# A nanobody at the active site of Bacillus subtilis disulfide bond formation protein D

An exposed cysteine, the first of the CPSC active-site motif, lay at the centre of the surface that this nanobody covered on disulfide bond formation protein D from Bacillus subtilis. A helix began just after it, and several loops formed the rim. All structures and binding changes described here came from computation, not measurement.

Target sequence: NDAVSGQPSIKGQPVLGKDDAPVTVVEFGDYKCPSCKVFNSDIFPKIQKDFIDKGDVKFSFVNVMFHGKGSRLAALASEEVWKEDPDSFWDFHEKLFEKQPDTEQEWVTPGLLGDLAKSTTKIKPETLKENLDKETFASQVEKDSDLNQKMNIQATPTIYVNDKVIKNFADYDEIKETIEKELKGK

Starting nanobody: EVQLVESGGGVVQPGGSLRLSCAASGFTIYLFRMAWYRQAAGIERELIASIITERYKRYVDSVKGRFTISRDNSENTMYLQMNSLRAEDTGLYYCARIDDGPPLPKYWGQGTLVTVSS

Modelled complex:
């Protein structure tokens, strides 16, 4: 993983946790990426329990679109949810990863995203689907793409703890030790 | 330099078994999503099995229950145990490293031929 060392900006990005948390964890991720689904199901809940809920860590997600039109469609929907119903973003985010099937099929459709928005947000499905068709939130997706390029993101998920890139996204002990070291240095 | 070398292909009768190996060099196998692809004549390569961690293995429906993906981290080697082989399993089998970034997959082996014939 040749991602650039240095703390990525989270300005305008989804954030979970206290604004004044001393350590920032950023995931560069793709809703169609199987490894990102594993991170969301196996690793993220541990980070939340051990650090986010305690006010030690704030967590941010930046869209990466490595899996074609479906990745872009998911990213557009997530940007709309963050803009229009931010309190529902993390529920929508987690449910979207849960919808990722165990097979290598196309699964991201405006219909699926509309149904998900209906069940997790205040956004009407027809509003979401119209905005997907018009690419109303393209500028927000392009801001994520610019950051991905700036940080040289070559693989997903890429996990930052402050300015440090995690080597093994599936190794919670590495992530925990990195967070603890950064907390100690604050 | 990243290299993936498959071995273990051969000719087998229907209902038989084979074990494929993928020796990896130039990287540590457990840091990456690893996969087996299959290519039958006249068809694009298809992903048939992948492994992210010991808890996260994926299979296409046509091989589920018959094939098992595994790895031996001390040998830096991935395996595909193929049981209850069928004629439609005939093809070239490729080991691949997937970074979930372009190109997808990022690295390929040269392939090993499996022929299932009655």
């Amino acid at each position: 993983n040749d991602a650039v060392s240095g703390q990525p900006s989270i300005k305008g990005q989804p954030v979970l946790g206290k604004d004044d948390a001393p350590v920032t964890v950023v995931e560069f991720g793709d809703y169609k990426c199987p490894s990102c689904k594993v991170f969301n199901s196996d690793i993220f809940p541990k980070i939340q329990k051990d650090f986010i809920d305690k006010g030690d860590v704030k967590f941010s997600f930046v869209n990466v679109m490595f899996h074609g039109k479906g990745s872009r469609l998911a990213a557009l929907a997530s940007e709309e949810v963050w803009k229009e119903d931010p309190d529902s973003f993390w529920d929508f985010h987690e449910k979207l990863f849960e919808k990722q099937p165990d097979t290598e099929q196309e699964w991201v459709t405006p219909g699926l995203l509309g149904d998900l928005a209906k069940s997790t947000t205040k956004i009407k499905p027809e509003t979401l689907k119209e905005n997907l068709d018009k690419e109303t939130f393209a500028s927000q997706v392009e801001k994520d793409s610019d950051l991905n390029q700036k940080m040289n993101i070559q693989a997903t998920p890429t996990i930052y703890v402050n300015d440090k890139v995690i080597k093994n996204f599936a190794d919670y002990d590495e992530i925990k030790e990195t967070i603890e070291k950064e907390l100690k240095g604050k | 330099e990243v290299q993936l070398v498959e071995s273990g292909g051969g000719v087998v009768q229907p209902g038989g078994s084979l074990r494929l190996s993928c020796a990896a060099s130039g990287f540590t196998i457990y840091l990456f999503r690893m996969a087996w692809y299959r290519q039958a004549a006249g068809i694009e390569r298809e992903l048939i099995a992948s492994i992210i961690t010991e808890r996260y293995k994926r299979y296409v429906d046509s091989v589920k229950g018959r094939f098992t993906i595994s790895r031996d981290n001390s040998e830096n080697t991935m395996y595909l145990q193929m049981n209850s082989l069928r004629a439609e399993d005939t093809g070239l089998y490729y080991c691949a490293r997937i970074d979930d970034g372009p190109p997808l997959p990022k690295y390929w082996g040269q392939g090993t031929l499996v022929t299932v014939s009655s």

Residues were numbered sequentially along each chain, not by an antibody scheme. Initially, the binder's CDR3 reached the target's C33, CDR2 covered the helix, and CDR1 extended to the target's K167 and N168. Each mutant was made from and compared with the working design, the best sequence up to that point.

## The target's P34 and its surroundings

With Y30G/R33Y/R58K/L104G, the binder was predicted to hold the target far less firmly. Its R33 and R58 had both rested on the target's P34, the former making a salt bridge to target E104 and the latter a hydrogen bond to target Q100. The mutant could not be placed reliably. Since binder Y30 and L104 had only grazed the surface, the lost arginines were plausible causes, though unproven.

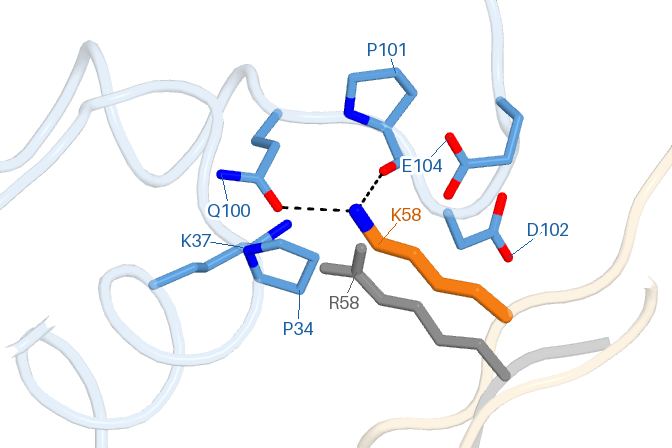
R58K is shown with the old side chain in gray, the new one in orange, and target residues including P34, Q100 and D102 in blue. In every panel, a dashed line is a polar contact in that particular model; the text counts only contacts that most of the models share.

For L31N/R33I/R58K/D100A, computed affinity showed a steep decline, and no dependable complex emerged. Besides both arginines, the binder gave up L31, which had lain against target K167 and N168, and D100, which had touched target C33 and hydrogen-bonded to S35 beside it. An alanine side chain could not supply that bond.

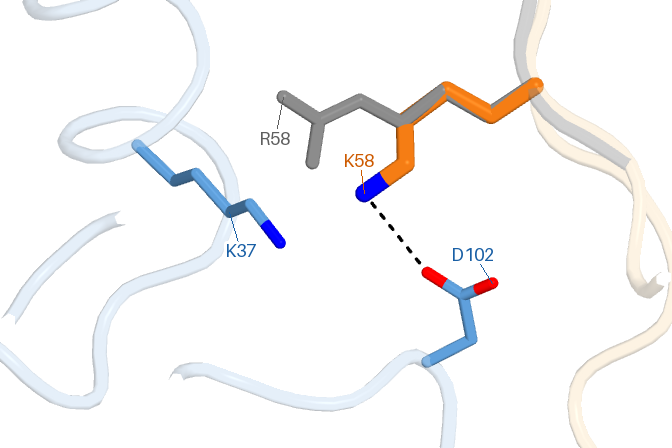
R58K appears near target K37 and D102, with the old binder laid onto the new pose.

The I52S/R55N/Y56M/D100Y mutant's affinity was estimated to be far lower than that of the working design. On the target's helix, binder I52 had covered P34, S35 and V38, binder R55 had paired with D42, and binder Y56 had hydrogen-bonded to S41 and D42. Stripping these groups while adding bulk near the cysteine probably spoiled the fit, although the new arrangement was uncertain.

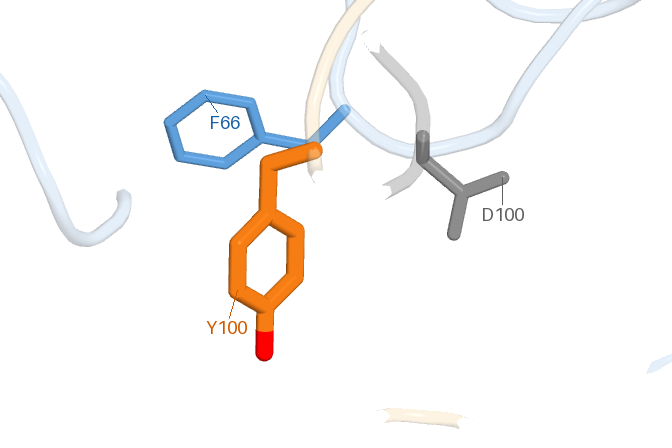
D100Y is drawn with target F66, the old binder superimposed on the new pose.

L31G/R33I/K57I/R58K, compared with the working design, was predicted to reduce affinity greatly, and it gave no trustworthy pose. Binder K57 had made no lasting contact, so suspicion fell more on the lost leucine packing and on the arginines flanking target P34.

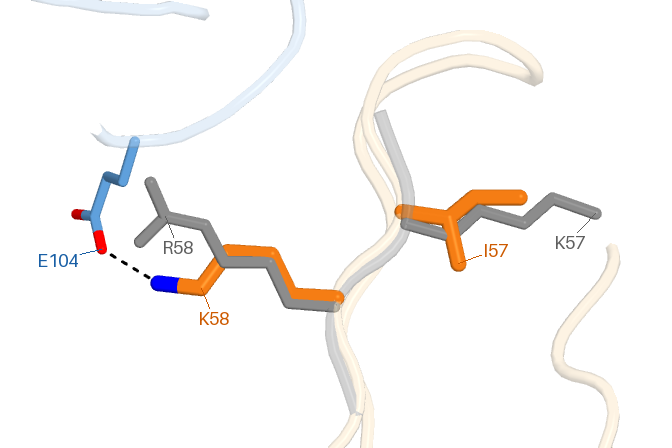
R58K and K57I are shown with target E104, the old binder overlaid on the new pose.

Applied to this binder, T53S/R58K/D99Y/D100A was predicted to be highly detrimental. Binder T53 had only brushed target A170, whereas binder D99 and D100 had made backbone hydrogen bonds with target T156. The new contacts could not be established. Every mutant containing R58K had fared badly, but none isolated it, and the starting sequence remained the working design.

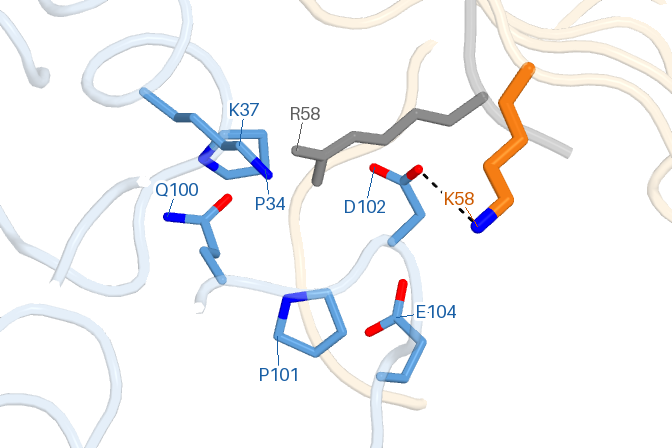
R58K is seen among target P34, K37, Q100, P101, D102 and E104.

## The cysteine and the adjoining helix

With R33E/D100H, the modelled binder probably held the target less firmly, and the pair was set aside. In CDR3, H100 lay against target C33, P34 and H67, hydrogen-bonding to H67 where the aspartate had bonded to S35. However, the charge reversal at binder position 33 removed the salt bridge to target E104, binder I52 left target V38, and binder R58 lost its bond to target Q100. These losses may have outweighed the gains.

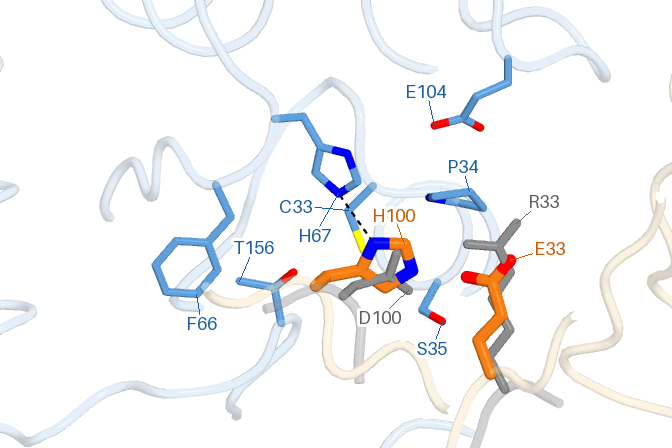
D100H and R33E are shown with target residues including C33, P34, H67 and E104.

Predicted affinity fell sharply for Y56R/D100G/G101I/P102I, whose placement was unresolved. The binder lost an aromatic ring from target V38, an aspartate from target C33 and a proline from target F66. Exchanging a glycine and a proline for branched residues may also have reshaped CDR3.

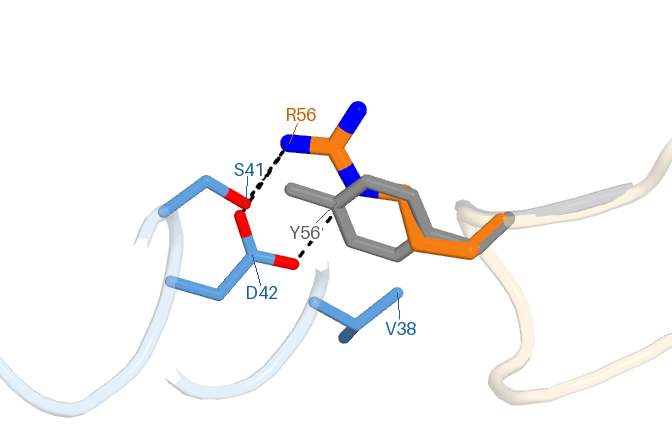
Y56R is drawn beside target V38, S41 and D42.

The R33E/Y56F/K57T/D100H mutant's affinity was estimated to be higher than that of the working design, which it replaced. Binder H100 again met target C33, P34 and H67, this time keeping a backbone hydrogen bond to T156, while binder E33 only skimmed the helix. Binder F56 stayed against target V38 and D42 without the tyrosine's hydrogen bonds, and binder T57 made no steady contact. Only Y56F/K57T distinguished this mutant from R33E/D100H, so that pair made the difference, perhaps because a wholly nonpolar ring suited the surface around target V38.

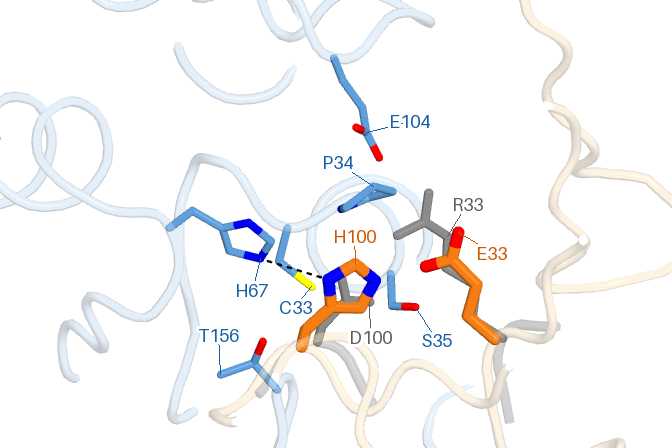
D100H and R33E appear with target C33, P34, S35, H67, E104 and T156.

F56Y/H100D, compared with the new working design, was predicted to reduce affinity severely. Restoring these original residues removed the histidine's bond to target H67, returned a hydroxyl to the ring on the helix, and left no credible complex. The binder's D100 may have been poorly tolerated once its position 33 was also acidic, but the reversions were not separated.

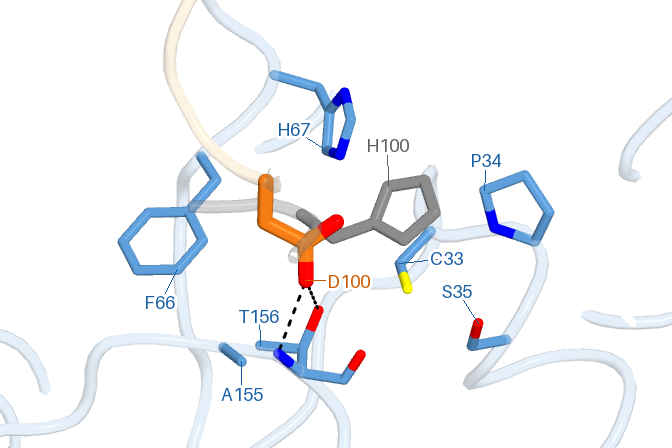
H100D is shown with target residues including C33, S35, H67 and T156.

## CDR1 and the edges of the site

Applied to the working design, I29F/Y30E/I52V/P105K was predicted to benefit binding and was carried forward. Of these positions, only 52 was firmly in the interface, where the smaller valine touched target S35 as well as P34 and V38. Binder position 30 still grazed target N168, and positions 29 and 105 made no stable contact. Elsewhere, framework Y37 gained packing and a hydrogen bond with target E104, while CDR3 lost its backbone bonds to target T156. This suggested a small resettling of the whole binder, attributable to no single replacement.

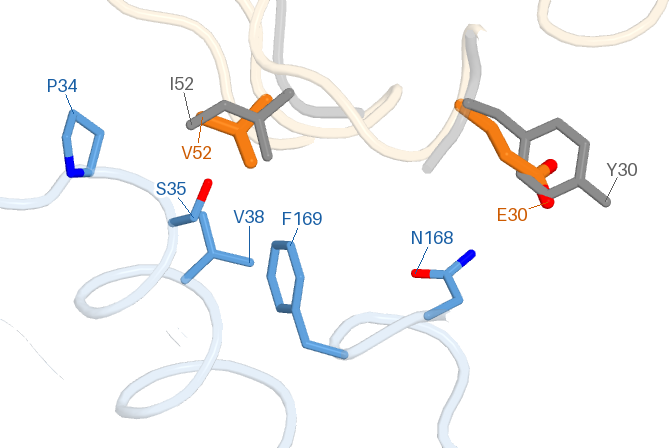
I52V and Y30E are drawn with target P34, S35, V38, N168 and F169.

With T28E/P103G, the binder was predicted to hold the target more firmly, and both replacements were kept. Where binder T28 had had no regular partner, the longer, negatively charged E28 formed a salt bridge with target K167. Binder G103, like the proline before it, made no steady contact, but binder H100 gained a backbone-to-backbone bond with target T156 while losing its packing on target H67. The new charge pair, a more pliable CDR3, or both could have accounted for the gain.

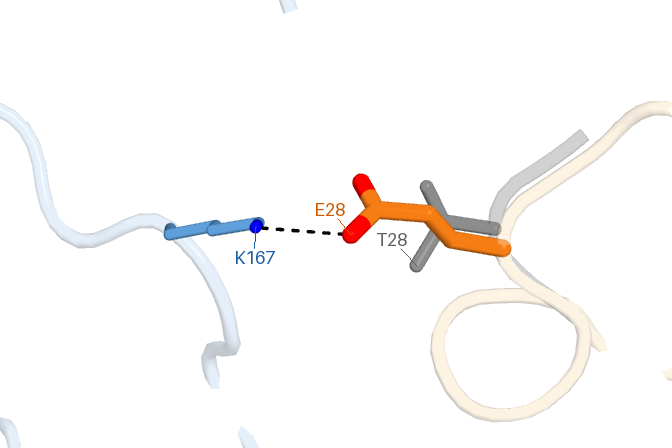
T28E is shown beside target K167.

## The CDR3 tip and the helix face

For F56W/H100T/G101M/L104F, computed affinity dropped far below that of the working design, with no reliable binding geometry. Binder F56 had rested on target K37 and V38, and binder L104 on target F66 and H67. Both were enlarged, while threonine was probably too short to reproduce the histidine's reach from target C33 to H67.

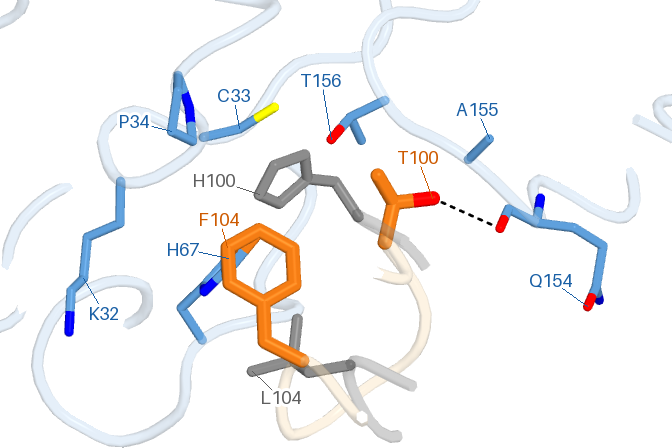
H100T and L104F appear with target residues including C33, P34, H67 and T156.

The F56V/G101Q mutant's affinity was estimated to be much lower than that of the working design, and its pose was doubtful. Valine offered the helix less surface than phenylalanine had. Binder G101 had lightly touched target F66, Q154 and A155, where there may have been little room for a side chain.

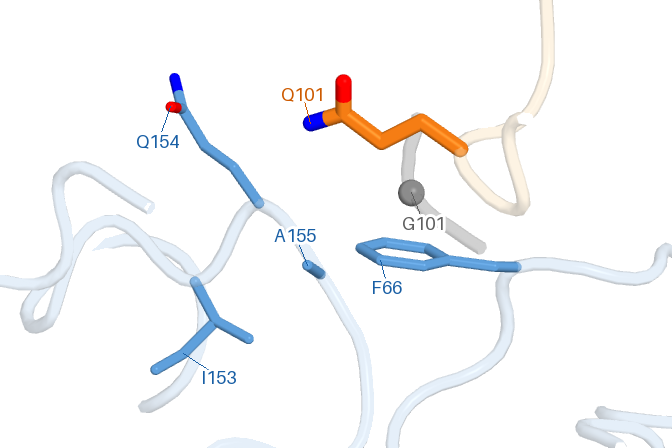
G101Q is drawn among target F66, I153, Q154 and A155.

E28Y/V52Q/F56E/Y59R, compared with the working design, was predicted to reduce affinity greatly. It removed the charge paired with target K167 and made both of the binder's nonpolar contacts with target V38 polar, whereas binder Y59 had been marginal. No convincing complex was obtained, but burying glutamine and glutamate on that helix would probably have been costly.

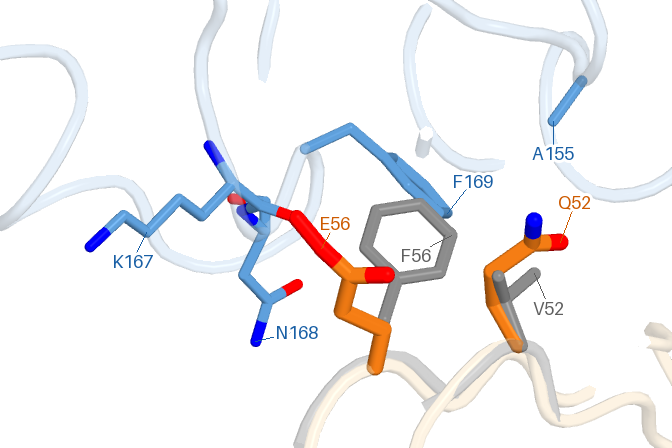
F56E and V52Q are shown with target A155, K167, N168 and F169, the old binder laid onto the new pose.

Applied to the same binder, F56V/H100W was predicted to be strongly detrimental, leaving the orientation unsettled. The ring on target K37 and V38 was again removed. Tryptophan, although aromatic like histidine, was perhaps too large for the space between target C33 and H67.

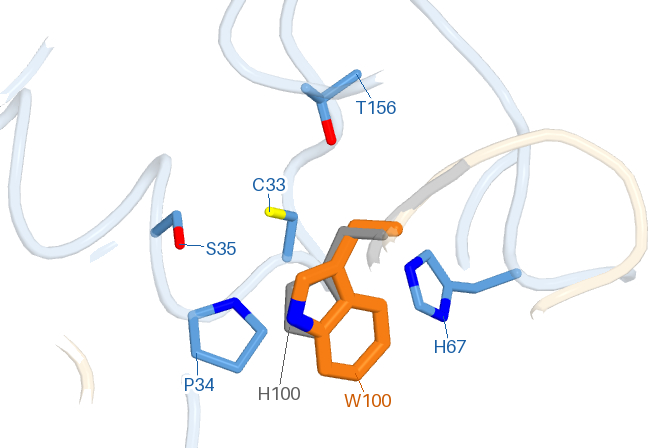
H100W is seen with target C33, P34, S35, H67 and T156.

With H100V/G101Y, the binder was expected to hold the target far less firmly, and it could not be positioned with confidence. Valine had no side-chain group to bond with target H67, and tyrosine put a large ring where glycine had sat near target F66. Since binder F56 was retained, changes at the CDR3 tip alone sufficed for a large predicted loss.

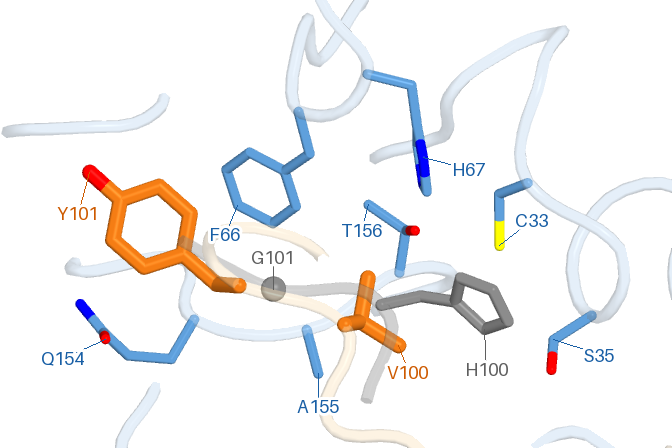
H100V and G101Y are drawn with target residues including C33, F66, H67 and Q154.

Predicted affinity declined steeply for E28S/L31N/T53S/F56Y, so the working design stood. Binder S28 lost the salt bridge to target K167, and framework Y37 and L47 parted from target E104, while binder S53 remained peripheral. Yet binder N31 bonded to the backbone of target K167, binder Y56 bonded to target Q100, and binder R55 and R58 gained salt bridges. The contacts did not readily explain so large a decline.

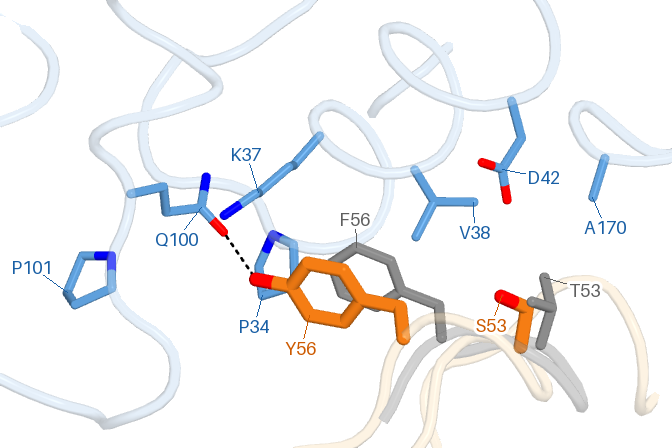
F56Y and T53S appear with target residues including K37, V38, D42 and Q100.

## The interface as a whole

The best design overall combined T28E/I29F/Y30E/R33E/I52V/Y56F/K57T/D100H/P103G/P105K. It was predicted to bind far better than the starting nanobody, through a confidently modelled interface.

Final sequence: EVQLVESGGGVVQPGGSLRLSCAASGFEFELFEMAWYRQAAGIERELIASIVTERFTRYVDSVKGRFTISRDNSENTMYLQMNSLRAEDTGLYYCARIDHGPGLKKYWGQGTLVTVSS

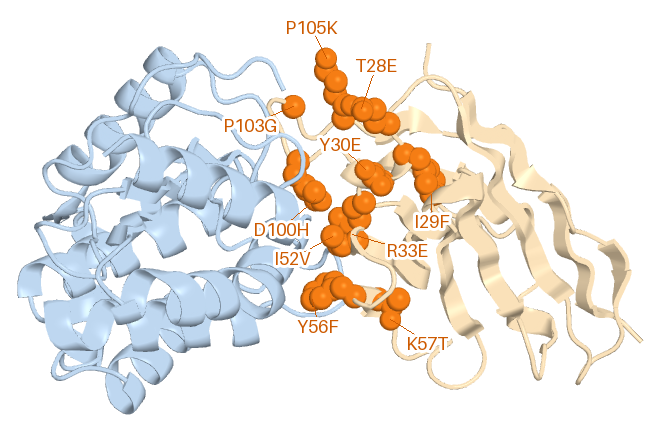
The final complex is shown with the target in pale blue, the binder in pale orange, and side chains that differ from the start as orange spheres.

At the centre, the predictions favored a histidine at binder position 100, lying on target C33 and P34 and hydrogen-bonding to target H67 and the T156 backbone. It was favored only in combination, since R33E/D100H alone was probably a step back. Beside it, the best binder kept a glycine at 101 and the nonpolar P102 and L104 against target F66. On the target's helix, the predictions favored a compact aliphatic residue at binder position 52 and phenylalanine at 56, with binder R58 retained over target P34.

At the rim, the favored design matched the target's charges: binder E28 paired with target K167, binder K64 with target D102, and binder K106 with target E104, which framework Y37 and L47 also contacted. The predictions disfavored combinations that added bulk at binder position 101, exchanged its H100, made position 52 polar, or replaced F56 with something smaller, larger or more polar. Because replacements always came in groups, these preferences applied to sets of residues, and additional hydrogen bonds alone were no assurance of better predicted binding.